Pairing a minibinder with a strand of an Aspergillus BTB domain-containing protein

An exposed β-strand poses a particular chemical problem. Its backbone amides and carbonyls give up water only for well-aligned hydrogen bonds, while its side chains, here a mixture of aliphatic and charged groups, each need a compatible neighbor. Our target is a BTB domain-containing protein from Aspergillus, and our binder has 77 residues. No measured affinities or structures lie behind what follows; poses and outcomes alike are predictions.

Target sequence: MESPSEAPSDDQVLLQLSDRQFITSKSTLSQKSTLFEALFSTRWNSQRPDGSYFIDADPNLFEHILRYCRRGIFPLFYDRACGHNYSLYLQLLQEARYFGIDGLQEWLEQEKYLQAVKIVRSVKVIDTHKAEALETRLANAEEQYFPNWGTRQVFVCPHGLGRHRG

Starting binder: RPPLPNDPFDAAGYRFEIRDDDVYVYRDGELIQILRDVEVTTERLDGDDYKDTIEWVVRDGNRLVIVNIEILVPRIQ

In silico complex, binder last:
Amino acid sequence: MESPSEAPSDDQVLLQLSDRQFITSKSTLSQKSTLFEALFSTRWNSQRPDGSYFIDADPNLFEHILRYCRRGIFPLFYDRACGHNYSLYLQLLQEARYFGIDGLQEWLEQEKYLQAVKIVRSVKVIDTHKAEALETRLANAEEQYFPNWGTRQVFVCPHGLGRHRG
Amino acid sequence: RPPLPNDPFDAAGYRFEIRDDDVYVYRDGELIQILRDVEVTTERLDGDDYKDTIEWVVRDGNRLVIVNIEILVPRIQ
């Protein structure tokens, strides 16, 4: 039992997902994930010879899993031109189910991301021949308030609304 | 599906179509102007919400048409 006195942290863990590695804390993962809670309870000999845990999951989706586990950050896969990336939400939902992350799973199942974005359009028309009269005329294409905007959800991923970040 | 900020829309007798970073402006079905490289301004709000603003101006004879689209993205706790 030499590990506790010589290990840098009993709470530190190295995960191998395909060709990528993630370094994080066991408590971070266990607080939110029933799969990791079980994995780190040490009943299973699942570490690889190099001390890492192999996780058979998409590392790109895992970035979002880990952000959620660390800070409760929900993803927003949204682009101004294309809207929400429903395929990506569905893929992440399957990962959330696999990892047993109830909070993220429920948020995705309930499609709470649809409540995240609010769009307001306005249009003003000025007639340059009648500048004084035009200051009192406003053509306003007031707009499309999503009626289901009622509960604000945490958005943290600045994907730049898709067009800037792809 | 909810409407998108880049959906085409009609206002004040004009139709606006956003294609990538450009805005195509139509009047009575006729293309009258293409506004190139319309800028999106991002503002961080209180509570870490943010707002993107897309704004353009069309000069059509004696008319100045100012269009503003605000996209509010709240931070969800």

At the outset, the binder's last strand pairs with the target from Lys118 to Ile126, and its N-terminal loop lies against the target's Tyr78, Arg80, Ile119 and Arg121. Each step mutates the incumbent, the best binder so far, and is compared with it. Mutations come in pairs, so individual credit is a matter of inference.

1. With aspartate in place of both Pro3 and Asn6, the binder is predicted to bind about as well as before. In this N-terminal loop, Asp3 trades a faint contact with the target's Ile119 for a salt bridge to Arg121. Residue 6 leaves the target's Arg80 and Ala81 to meet Gly162 and hydrogen-bond with His164. The pose shifts and the binder's Leu4 loses packing, so gains and losses may cancel. The incumbent stays.

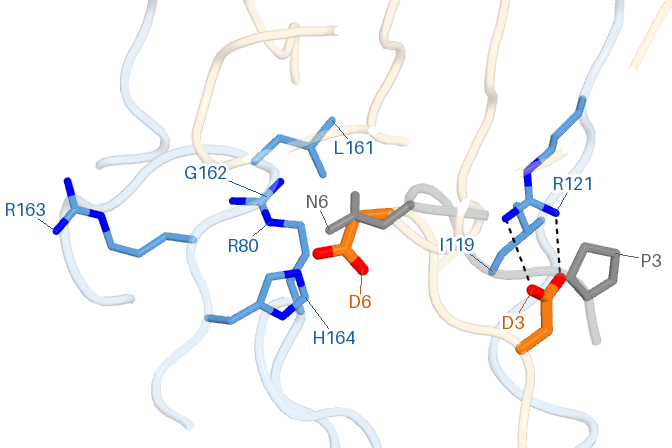
Aspartate in place of Pro3 and Asn6 near the target's Arg80, Arg121 and His164, with old side chains gray, new ones orange and target residues blue. Only one of the repeated predictions is pictured each time, with dashes for its possible hydrogen bonds; the discussion ignores those that don't recur across predictions.

2. Predicted binding with glutamine in place of both Val40 and Arg75 roughly holds. Loop residue 40 gives up packing on the target's Arg80 and merely grazes Leu161 in a shifted pose. Residue 75 has no steady partner either way. The valine contact seems dispensable at this stage, but the incumbent is kept.

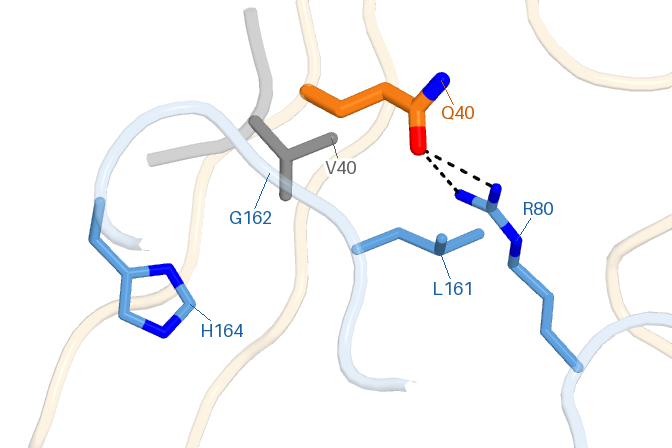
Glutamine in place of Val40, with the target's Arg80 and Leu161.

3. For arginine in place of Ala11 and threonine in place of Val73, the predicted effect is unfavorable. Ala11, on the first strand, had packed on the target's Val123; Val73, on the pairing strand, had brushed Leu76, Ala116 and Val117. Both mutations bring polar groups to nonpolar surfaces, a plausible cost, but the variant cannot be placed reliably enough to check. Neither is retained.

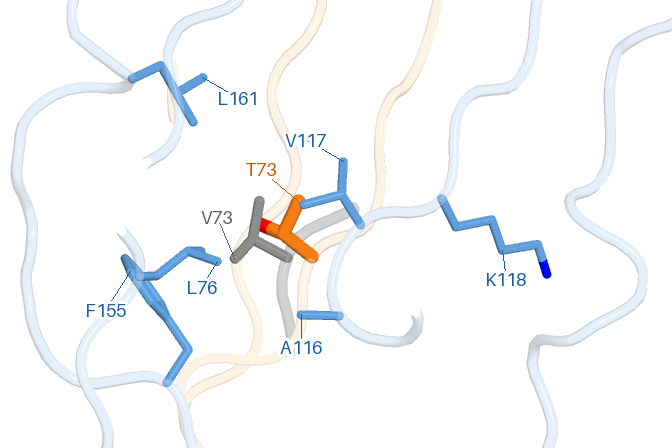
Threonine in place of Val73, overlaid on the earlier pose beside the target's Leu76, Ala116 and Val117.

4. Here we examine methionine in place of Tyr50 and alanine in place of Ile66. Predicted binding is essentially unaffected. Strand residue 50 makes no lasting contact in either form. Ala66 keeps the backbone hydrogen bond to the target's Lys124, which needs no particular side chain. The pose moves, and the binder's Asp52 loses its salt bridge to the target's Arg80 at no evident net cost. The incumbent stands.

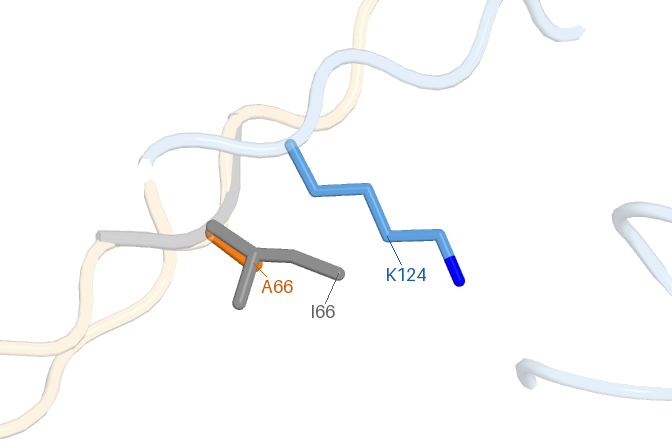
Alanine in place of Ile66 opposite the target's Lys124, with the old binder overlaid on the new pose.

5. Consider isoleucine in place of Asp52 and serine in place of Asn62, which are predicted to worsen binding greatly. Strand residue Asp52 had paired with the target's Arg80, while Asn62, just before the pairing strand, had hydrogen-bonded to Thr128 and His129. Isoleucine cannot form a salt bridge, and serine has less reach. Since step 4 tolerated losing that bridge, it may not be the whole explanation, and no dependable pose emerges to settle the matter. Both are discarded.

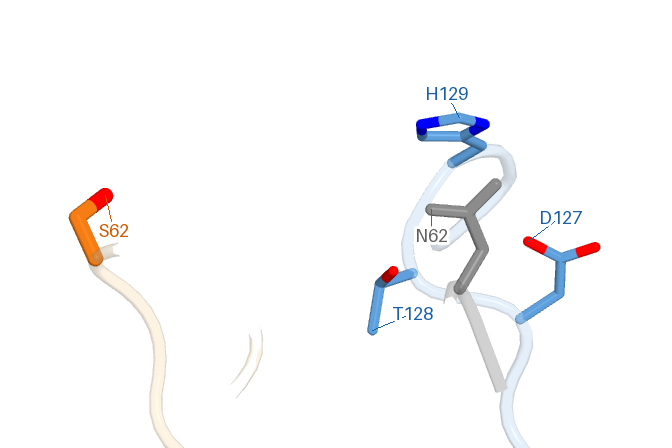
Serine in place of Asn62, overlaid on the earlier pose beside the target's Thr128 and His129.

6. Introduced together, isoleucine in place of Val65 and asparagine in place of Pro74 are a large improvement in predicted binding. Pro74, just beyond the pairing strand, had packed on the target's Ala116; Asn74 makes a backbone hydrogen bond with it. Proline lacks an amide hydrogen, so replacing it plausibly lets the pairing extend. Ile65 touches the target's Val125 more lightly than valine did, and in the shifted pose the binder's Arg75 reaches the target's Leu76. This variant becomes the incumbent.

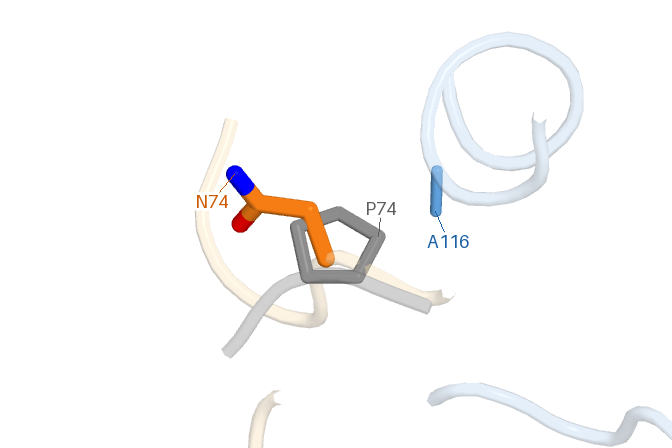
Asparagine in place of Pro74 at the target's Ala116, with the old binder overlaid on the new pose.

7. With glutamate in place of Ala12 and proline in place of Ile76, the binder is predicted to bind better. Loop residue 12, once barely in contact, now packs on the target's Val125. In the tail, Ile76 had no steady partner, whereas Pro76 packs against the target's Trp107, Lys112, Gln115 and Ala116 and hydrogen-bonds to Trp107 through its backbone. The pose shifts, and the rigid ring may help seat the tail on this helical patch. Both mutations carry forward.

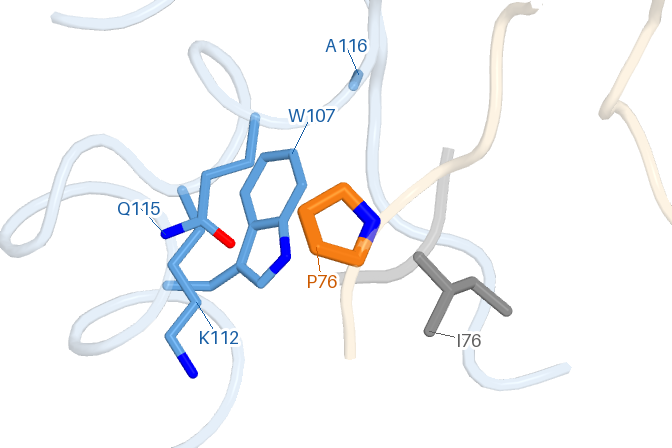
Proline in place of Ile76 among the target's Trp107, Lys112, Gln115 and Ala116, with the old binder overlaid on the new pose.

8. Predicted binding with glycine in place of Asp20 and lysine in place of Glu70 improves. Loop residue 20 has no steady contact before or after, and strand residue 70 keeps its backbone bond to the target's Val120, so local contacts do not explain the gain. Elsewhere, the binder's Asn6 gains a backbone hydrogen bond with the target's Arg80, and its Arg75 packs on the target's Phe74. This is the new incumbent.

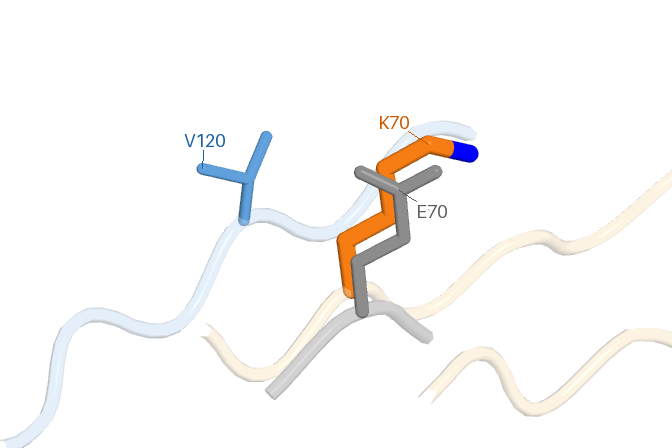
Lysine in place of Glu70 opposite the target's Val120.

9. For glycine in place of Asn6 and tyrosine in place of Ile71, the predicted effect is strongly unfavorable. Gly6 loses the backbone bond to the target's Arg80 and the packing on Arg80 and Ala81. On the pairing strand, Ile71 had only grazed the target; Tyr71 packs on Arg80 and Ile119. The pose shifts and the binder's Leu4 also comes loose, suggesting that added flexibility or a crowding ring unseats the N-terminal loop. We keep the incumbent.

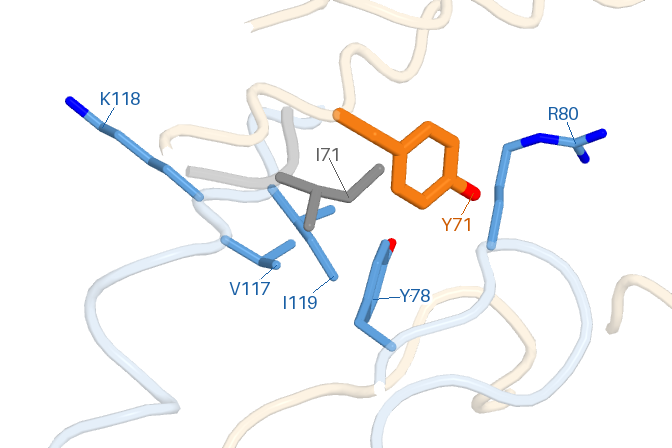
Tyrosine in place of Ile71, with the target's Tyr78, Arg80 and Ile119.

10. Next come phenylalanine in place of Arg63 and lysine in place of Leu64, at the start of the pairing strand. Predicted binding is diminished. Phe63 keeps the packing on the target's Val125 and adds Asp127, though it cannot complement that charge. Lys64 retains the backbone bond to the target's Ile126 but loses leucine's packing on Phe146. The binder's Ile66 also leaves Ile126 as the pose moves, so lost hydrophobic contact is a likely cost. Neither mutation is kept.

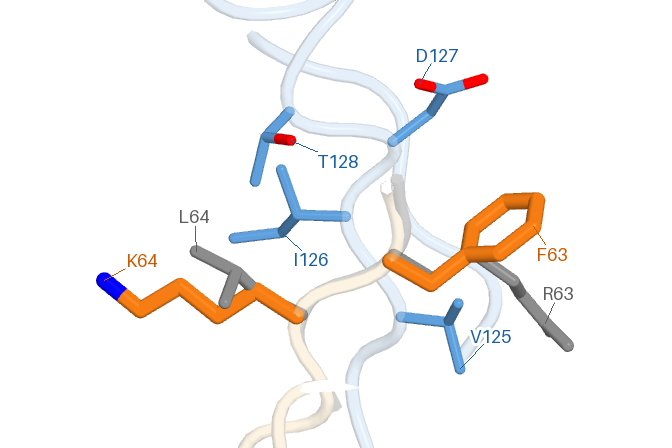
Phenylalanine in place of Arg63 and lysine in place of Leu64 along the target's Val125 to Thr128, with the old binder overlaid on the new pose.

11. Take glutamate in place of Pro3 and leucine in place of Ile71, which are expected to weaken binding sharply. Glu3 packs on the target's Ile119 and forms a salt bridge to Arg121, while Leu71 presses on Tyr78 and Arg80. Yet the binder's Pro5 loses that same Tyr78, and Asn6 loses its backbone bond to Arg80. As in step 9, residue 71 may be competing with the loop for one surface. The incumbent remains.

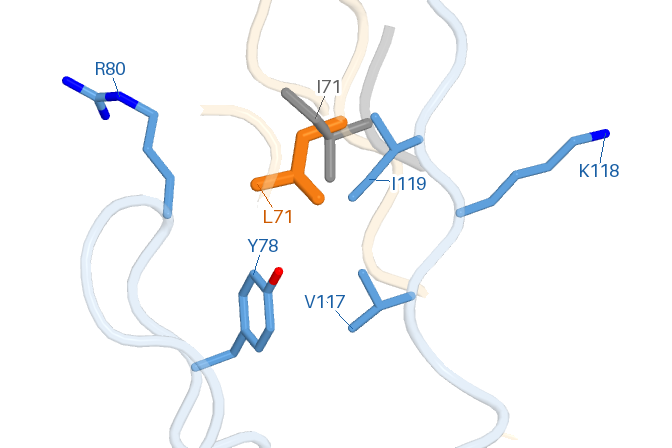
Leucine in place of Ile71 beside the target's Tyr78 and Arg80.

12. Introduced into this binder, asparagine in place of Asp7 and glutamate in place of Leu64 are a setback for predicted binding. Loop residue 7 loses a marginal contact with the target's Arg121. Glu64, like lysine earlier, keeps the backbone bond to the target's Ile126 but loses Phe146, suggesting that neither charge suits this aromatic neighbor. In the shifted pose, the binder's Pro5 also leaves the target's Tyr78 and Arg80. Both are dropped.

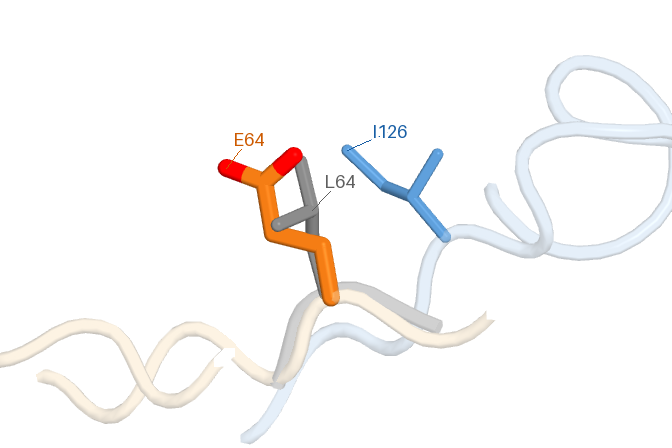
Glutamate in place of Leu64 opposite the target's Ile126, with the old binder overlaid on the new pose.

13. With arginine in place of both Pro5 and Asn74, the binder is predicted to bind much worse. Pro5 had packed on the target's Tyr78, Arg80 and Ile119, with a backbone hydrogen bond to Arg121. Arg5 keeps only Arg80, a like charge, and neighboring Asn6 loses its hold there as the pose shifts. Arg74 preserves the backbone bond to the target's Ala116, so the contacts point more toward position 5. The incumbent is unchanged.

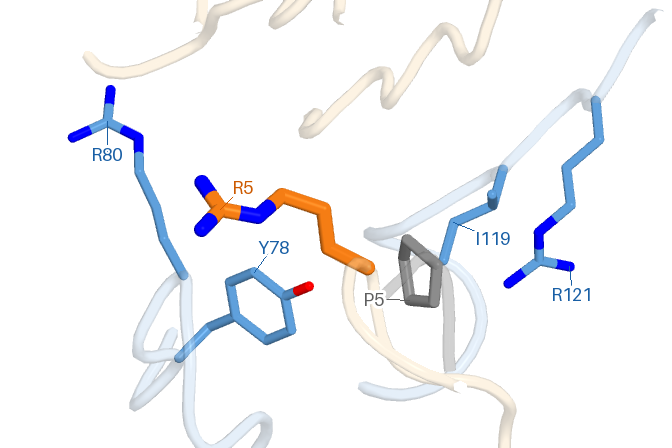
Arginine in place of Pro5 among the target's Tyr78, Arg80, Ile119 and Arg121.

14. Predicted binding with arginine in place of Pro5 and leucine in place of Asp7 worsens. Arg5 now only skims the target's Arg80 and Ile119, and Leu7, like the aspartate, scarcely reaches Arg121. The pose shifts, with the binder's Pro3 taking over the target's Cys82 and Gly83 from Leu4. A repeated loss with a different partner mutation suggests that proline's compact ring matters at position 5. Neither is adopted.

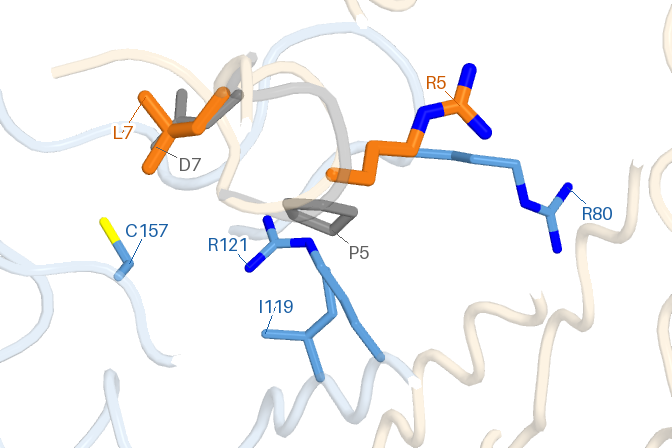
Arginine in place of Pro5 and leucine in place of Asp7 near the target's Arg80, Ile119 and Arg121.

15. For glutamine in place of Arg36 and threonine in place of Trp56, the predicted effect is unfavorable. These strand residues had made only glancing contact with the target's Arg152 and Thr151, respectively, and their replacements make none that lasts. That hardly explains the result. The effect may be indirect, since the binder's Asn6 and Asp52 lose their bonds to the target's Arg80. The incumbent stays.

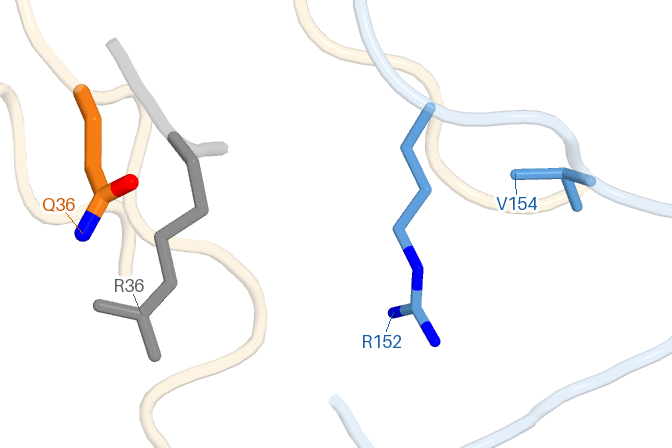
Glutamine in place of Arg36, with the target's Arg152 and Val154.

16. Here the mutations are leucine in place of Val40 and valine in place of Leu72. Predicted binding is diminished. Leu40, though larger, makes less contact with the target's Arg80, and Val72 keeps the strand's backbone bond to Lys118. As the pose shifts, the binder's Asp48 and Ile66 lose packing on the target's Ile73 and Ile126, respectively. Step 2 tolerated losing the Val40 contact, so these distant losses may matter more. Both are set aside.

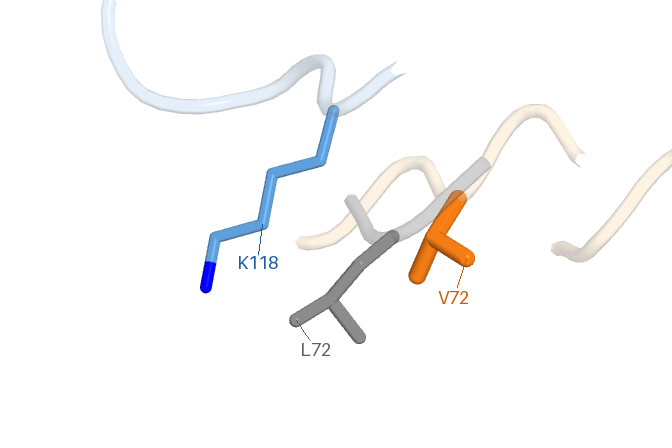
Valine in place of Leu72 opposite the target's Lys118.

17. Consider tyrosine in place of Ala11 and tryptophan in place of Leu31, which tend to worsen predicted binding. Tyr11 packs on the target's Val123 as alanine did, and strand residue 31 stays out of steady contact. The pose shifts: the binder's Asp21 gains a salt bridge to the target's Arg80, but Asn6 loses its backbone bond there and Pro5 leaves the target's Tyr78. Together with step 3, this hints that position 11 has little room. The incumbent stands.

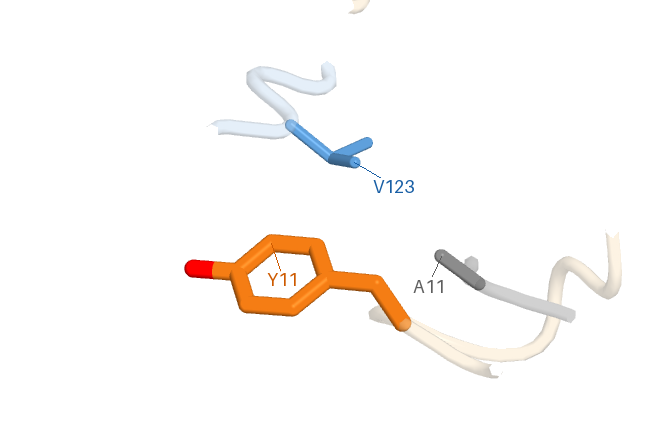
Tyrosine in place of Ala11 against the target's Val123.

18. Introduced together, serine in place of Asn6 and leucine in place of Val57 are a setback for predicted binding. Ser6, like glycine, loses the target's Arg80 and Ala81. Strand residue 57 moves from the target's Trp149 to Phe146, and the binder's Asp48 loses its salt bridge to the target's Arg67. Smaller residues at position 6 seem unable to hold the loop in place. Neither mutation is kept.

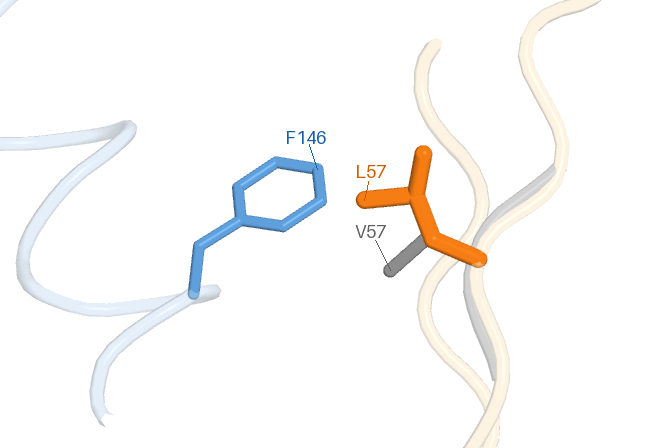
Leucine in place of Val57 beside the target's Phe146, with the old binder overlaid on the new pose.

The best design overall is the incumbent from step 8, carrying Glu12, Gly20, Ile65, Lys70, Asn74 and Pro76. It is predicted to bind far better than the starting binder, with a confidently modelled interface.

Final binder: RPPLPNDPFDAEGYRFEIRGDDVYVYRDGELIQILRDVEVTTERLDGDDYKDTIEWVVRDGNRLIIVNIKILVNRPQ

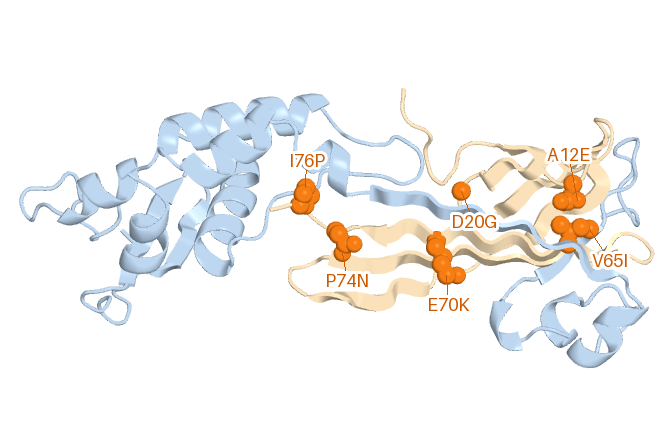
The whole final complex, with the target pale blue, the binder pale orange and side chains that differ from the start as orange spheres.

What does this target want? The predictions favor a long backbone pairing, with the even-numbered binder positions from 62 to 74 running along the target from Thr128 back to Ala116. They favor a residue with a free backbone amide at 74, then proline at 76 against the target's Trp107. Hydrophobic side chains suit the aromatic flank: the binder's Leu64 meets Phe146, and its Val57 and Ile66 meet Trp149, although alanine at 66 was tolerated early on.

On the other flank, they favor the binder's Leu4, Pro5 and Asn6 seated against the target's loop from Tyr78 to Gly83 and its Arg121, with the binder's Asp48 and Asp52 answering the target's Arg67 and Arg80. Small alanine suits position 11, and lightly touching isoleucine suits 71. Remembering that every mutation had a partner, the predictions advise against charge at 64, arginine at 5, glycine or serine at 6, bulk at 11, and new contacts that come at the expense of the N-terminal loop.